# Mutating a minibinder against lysozyme

The target is lysozyme.

Target sequence: MNIERVQKQLELDEGVEHRVYLDHLGYPTFGIGHLITKNDPEFGDEPGTPVTPERVATAFAADLAISENECRVLYKFWEELPEEAQEILVNMMFNLGRPRLSKFKKMNLALEMGDWKEAAMEGRDSRWYNQVGARAERLMVRLENVESW

Starting binder sequence: NYPVTEEDIEELRRYLQGIMYHYSSLREPDRELIKLLESGKVKASEAIEVGKKFDETGDEDELEKAVEELKKRL

All structures, and whether each mutation raises or lowers binding, are computed predictions that no experiment has checked.

## 1. F54T

What follows from F54T, in the binder's third helix?

Prediction: The variant comes out behind and is dropped. The F54 ring rests against target P99 and R100, whereas threonine only grazes R100 and K103. Binder R27 also loses its hydrogen bond to the target N95 backbone, and binder D55 its salt bridge to R98, though new contacts form elsewhere. Threonine is probably too small to cover this patch.

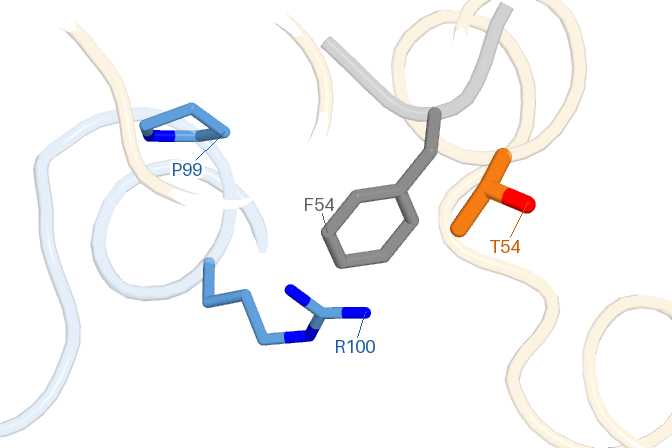
F54T, with the old side chain in gray, the new one in orange and target P99 and R100 in blue. Only one of the repeated predictions is pictured each time, with dashes for its possible hydrogen bonds; the text goes by what most predictions agree on, which may be fewer bonds.

## 2. Q17D and D59W

How does the binder fare with Q17D in its first helix and D59W in a loop?

Prediction: Predicted affinity decreases, so neither mutation is kept. The backbone hydrogen bond between Q17 and target R98 disappears with aspartate. Tryptophan gives up the salt bridge from D59 to target K103 and finds no lasting partner. Either loss could be responsible.

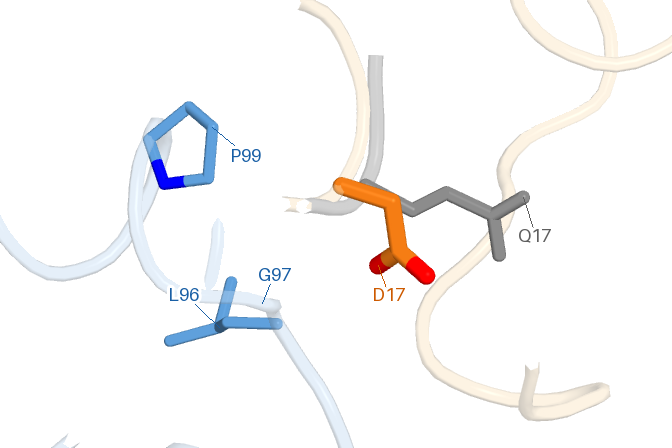
Q17D beside target L96, G97 and P99.

## 3. Y15F and I19E

What happens when Y15F, in the first helix, accompanies I19E in the following loop?

Prediction: The pair comes out ahead, and this variant becomes the parent sequence. Position 15 only brushes target P99 with either ring. E19 keeps the contact and backbone hydrogen bond that I19 makes with target E70, but leaves I66. Salt bridges from binder D55 to target R98 and binder E60 to target R127 also vanish. These contacts do not explain the gain, and neither mutation can be credited alone.

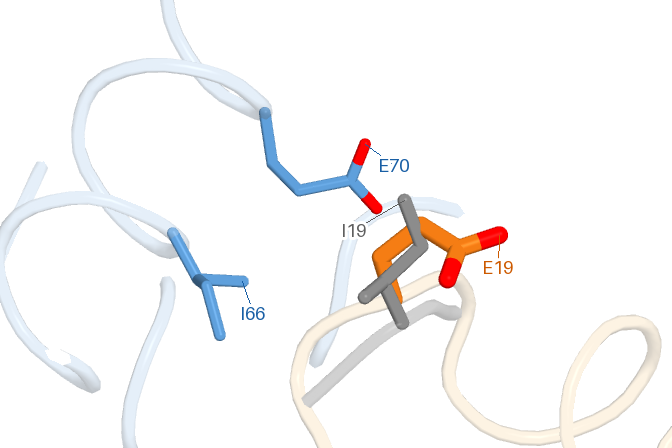
I19E with target I66 and E70.

## 4. D30G and F54Y

Does combining D30G in the second helix with F54Y in the third change the picture?

Prediction: It is expected to hurt badly, and the parent sequence stays. Glycine removes the salt bridge from D30 to target R100, tyrosine sits more loosely against R100 than F54 does, and binder R27 slips off the same arginine. Weaker engagement of R100 is a plausible cause, although glycine can also destabilize a helix.

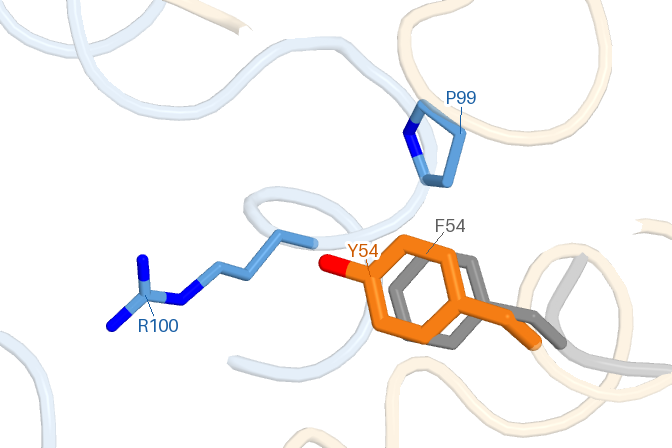
F54Y near target P99 and R100.

## 5. E6L and D30K

What is the effect of E6L in the first helix together with D30K in the second?

Prediction: The variant falls far behind and is discarded. In the parent sequence, E6 forms a salt bridge with target K38, and D30 with target R100. The variant cannot be placed reliably on the target, so its contacts are unknown. Lysine at position 30 would bring a positive charge toward R100, which may turn attraction into repulsion.

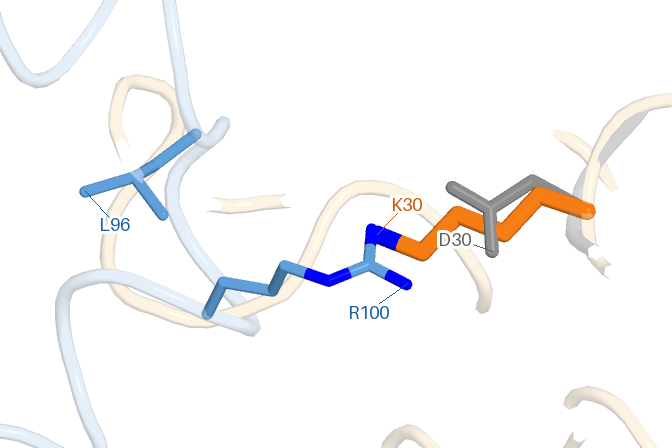
D30K, overlaid on the pose of the parent sequence, with target L96 and R100.

## 6. E6Q and R13V

Where do E6Q and R13V, both in the first helix, leave the binder?

Prediction: Together they are expected to hurt, and neither is retained. Neutral Q6 trades the salt bridge to target K38 for a glancing contact. R13 just reaches target Y27 and L35, while the shorter valine makes no consistent contact. This variant alone cannot separate the effects.

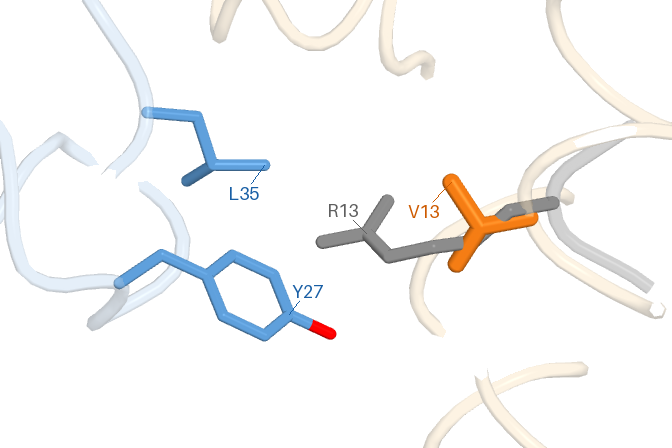
R13V alongside target Y27 and L35.

## 7. S24L and E56D

How do S24L, in the loop after the first helix, and E56D, in the third helix, compare with the parent sequence?

Prediction: They come out about level, and the parent sequence stands. Leucine loses the hydrogen bond from S24 to target E14 but settles against target G33. D56 loses a faint contact with target K103, while binder D59 and D55 regain salt bridges to K103 and R98, respectively. Gains and losses may cancel.

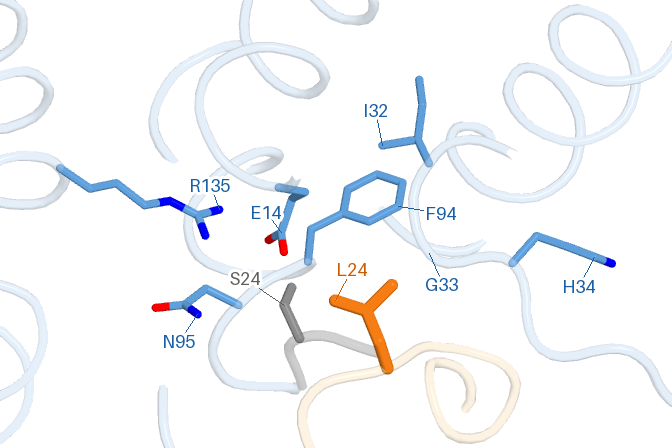
S24L among target residues including E14, G33, F94 and N95.

## 8. E60D

What does shortening an acidic side chain in the fourth helix, through E60D, do?

Prediction: Predicted affinity is essentially unchanged, and E60 stays. Aspartate preserves the salt bridge to target R100 and the contact with target R127, though it no longer packs against R100. Charge seems to matter more here than length.

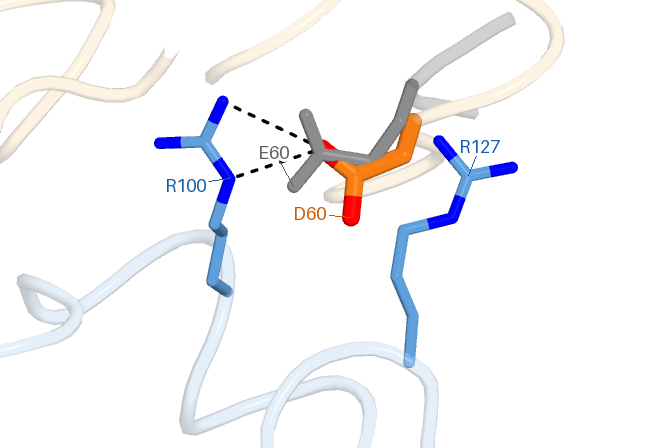
E60D with target R100 and R127.

## 9. E6L

How does the first-helix mutation E6L behave on its own?

Prediction: It makes little difference and is not adopted. Leucine loses the salt bridge to target K38, while contacts appear elsewhere, including a salt bridge from binder E60 to target R127. The K38 pairing looks dispensable, which points to D30K as the main problem in variant 5 and, less directly, to R13V in variant 6.

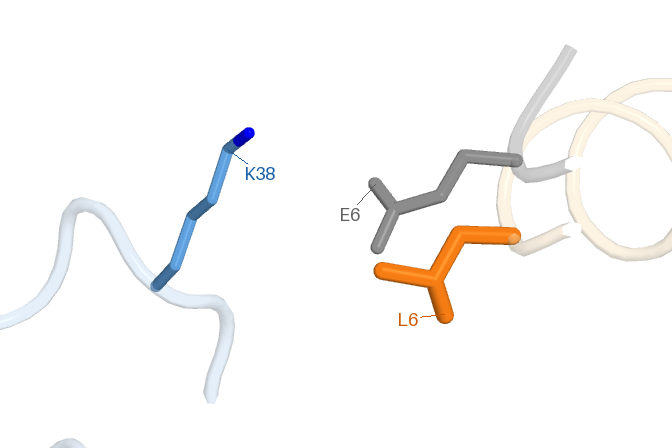
E6L and target K38.

## 10. Y23P

What comes of Y23P, in the loop between the first two helices?

Prediction: Predicted affinity increases greatly, making this variant the new parent sequence. Proline lies against target G33 just as tyrosine does, so the gains appear elsewhere. Binder S25 now contacts target L96 and makes a backbone hydrogen bond with R100, and binder I34 meets target L25. Because proline restricts the backbone, it may hold the loop in a shape that fits the target.

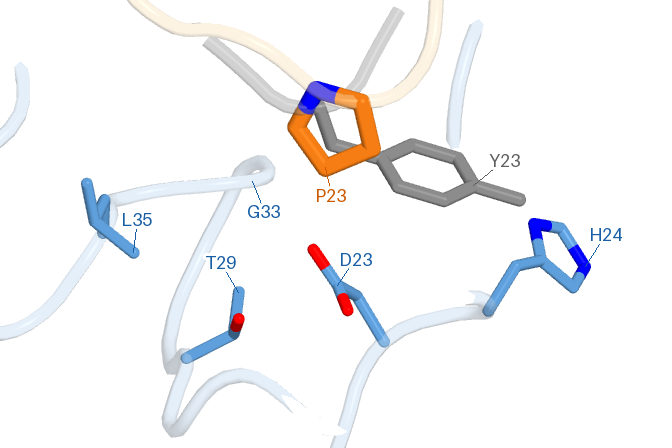
Y23P with target D23, H24, T29, G33 and L35.

## 11. R31V

Does R31V, in the second helix, shift the outcome?

Prediction: The variant roughly ties with the parent sequence, which is retained. R31 lies across target H24 and L25, and valine keeps only the L25 contact. Binder F54 also gains contact with target P99. A small nonpolar side chain appears sufficient at position 31.

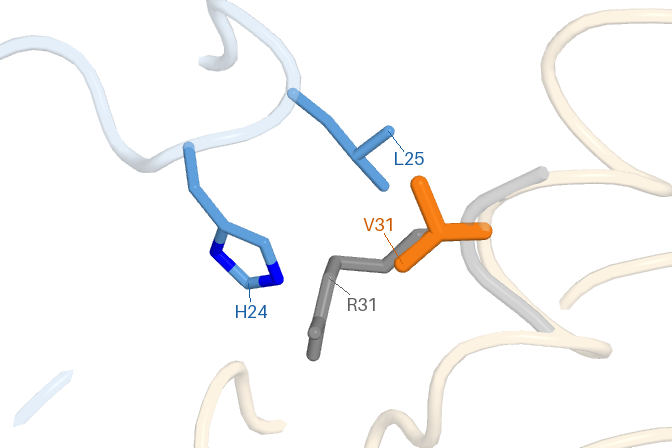
R31V next to target H24 and L25.

## 12. E64T

What is expected of E64T, in the fourth helix?

Prediction: This mutation comes out behind and is set aside. E64 forms a salt bridge with target R127, whereas the short, neutral threonine has no stable contact. Binder S24 also loses a backbone hydrogen bond with target N95. New contacts from binder Y21 to target D23 and Y27 apparently fail to compensate.

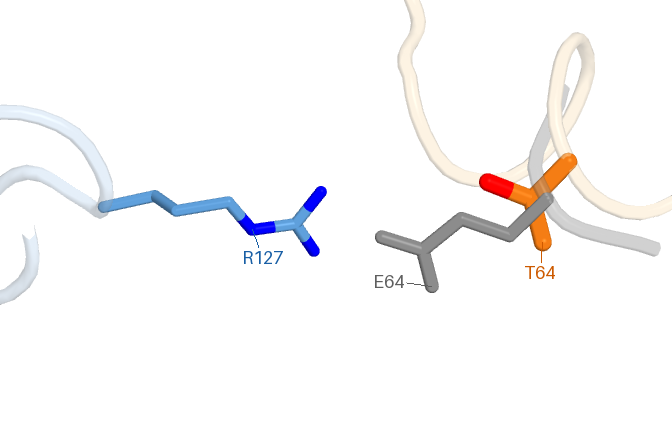
E64T and target R127.

## 13. S25Y

How does the binder respond to S25Y, in the loop before its second helix?

Prediction: Predicted affinity decreases sharply, so serine stays. Tyrosine hydrogen-bonds to target E14 and presses against N95, but abandons serine's contact with L96 and backbone hydrogen bond with R100. Nearby, binder P23 leaves target G33, and binder S24 loses its hydrogen bonds to target E14 and the F94 backbone. The bulky ring probably pushes the loop out of position.

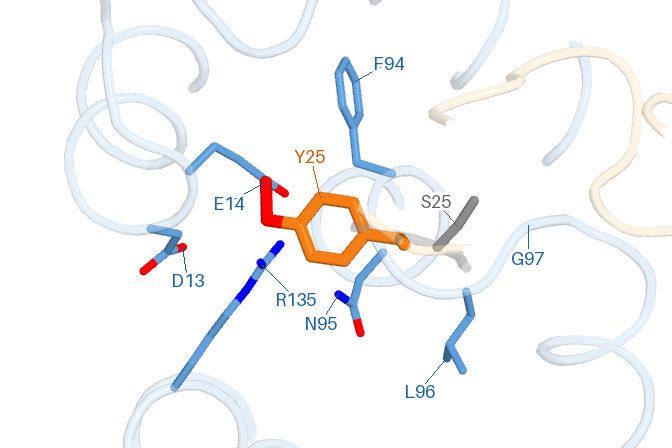
S25Y among target residues including E14, F94, N95 and L96.

## 14. M20E and D55E

What results from M20E in that same loop plus D55E in the third helix?

Prediction: The combination is expected to hurt and is not carried forward. M20 nestles against target D63, I66, S67 and F94. Glutamate reaches only D63 and I66, and places its negative charge near that of D63. E55 keeps the salt bridge to target R98 and adds contact with P99, while binder S25 loses its backbone bond with target R100. M20E is the likelier cause, though it is not tested alone.

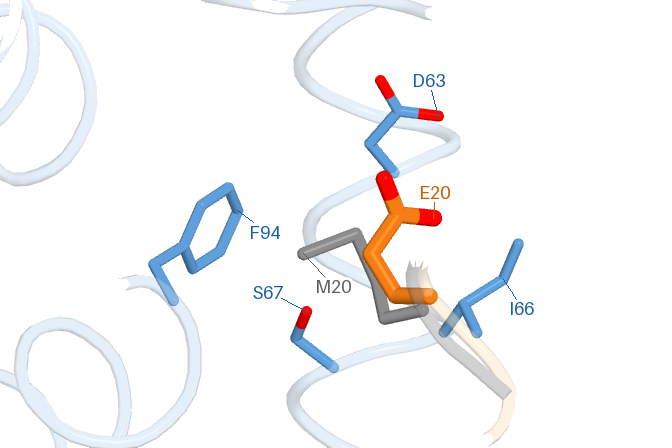
M20E with target D63, I66, S67 and F94.

## 15. L16R

What does L16R, in the first helix, bring?

Prediction: The variant comes out far behind, and leucine is kept. L16 only skims target P99 and R100, but arginine puts a positive charge close to R100. Binder S24 also loses its backbone bond with target N95. Repulsion is the likely explanation, suggesting that even a lightly engaged position can be sensitive to charge.

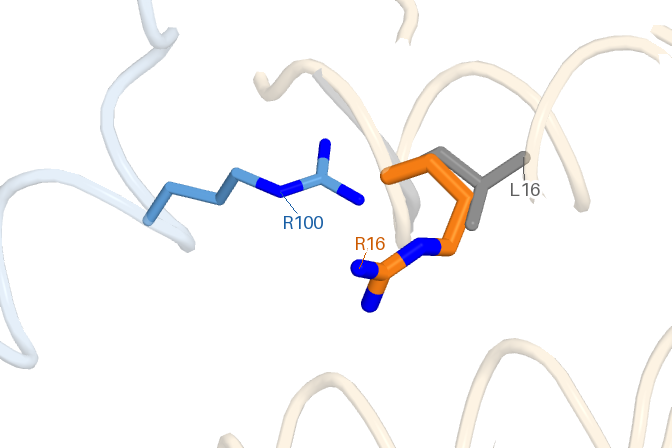
L16R beside target R100.

## 16. K35W

How does K35W, in the second helix, turn out?

Prediction: Predicted affinity decreases, leaving the parent sequence in place. K35 leans on target L25, presumably through its flexible hydrocarbon stem. Tryptophan, although more hydrophobic, makes no sustained contact with the target, perhaps because its rigid ring cannot follow the same path.

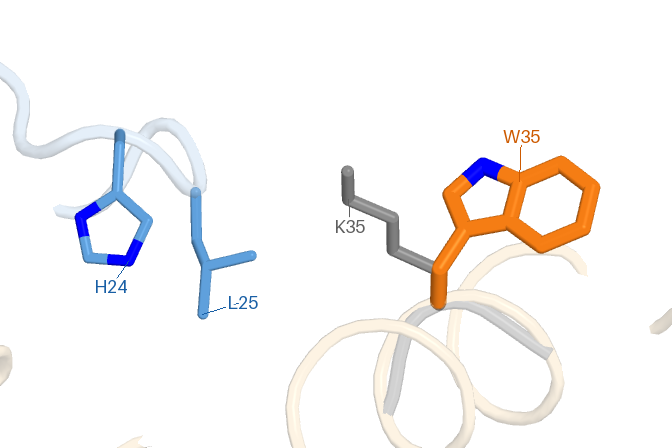
K35W near target H24 and L25.

## What lysozyme wants from a binder

The best design is variant 10, which carries Y15F, I19E and Y23P. It comes out far ahead of the start in the prediction, and its interface is modelled with confidence.

Final binder sequence: NYPVTEEDIEELRRFLQGEMYHPSSLREPDRELIKLLESGKVKASEAIEVGKKFDETGDEDELEKAVEELKKRL

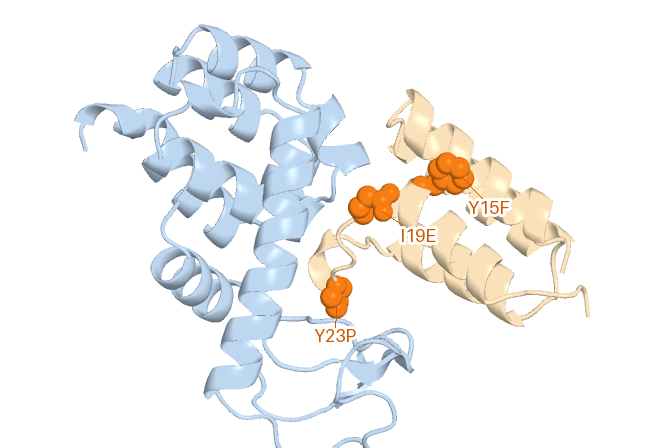
The final complex, with the target in pale blue, the binder in pale orange and side chains that differ from the start as orange spheres.

The predictions favor a closely fitted loop between the binder's first two helices. Uncharged M20 covers target D63, I66, S67 and F94, Y21 rests on target L35, and H22 and S24 hydrogen-bond to the target backbone. Proline at position 23 gives the only gain traced to a single mutation, and small serine suits position 25 far better than tyrosine.

They also favor acidic side chains facing the target's arginines: binder D30 at R100, either acid at position 60, and D61 and E64 at R127. Phenylalanine at binder position 54 adds packing against R100. Target L25 is met by aliphatic surfaces at binder positions 31, 34 and 35.

The changes to avoid, according to the predictions, are added positive charge near target R100 at binder positions 16 and probably 30, bulky rings at 25 or 35, threonine at 54 or 64, and probably negative charge at 20.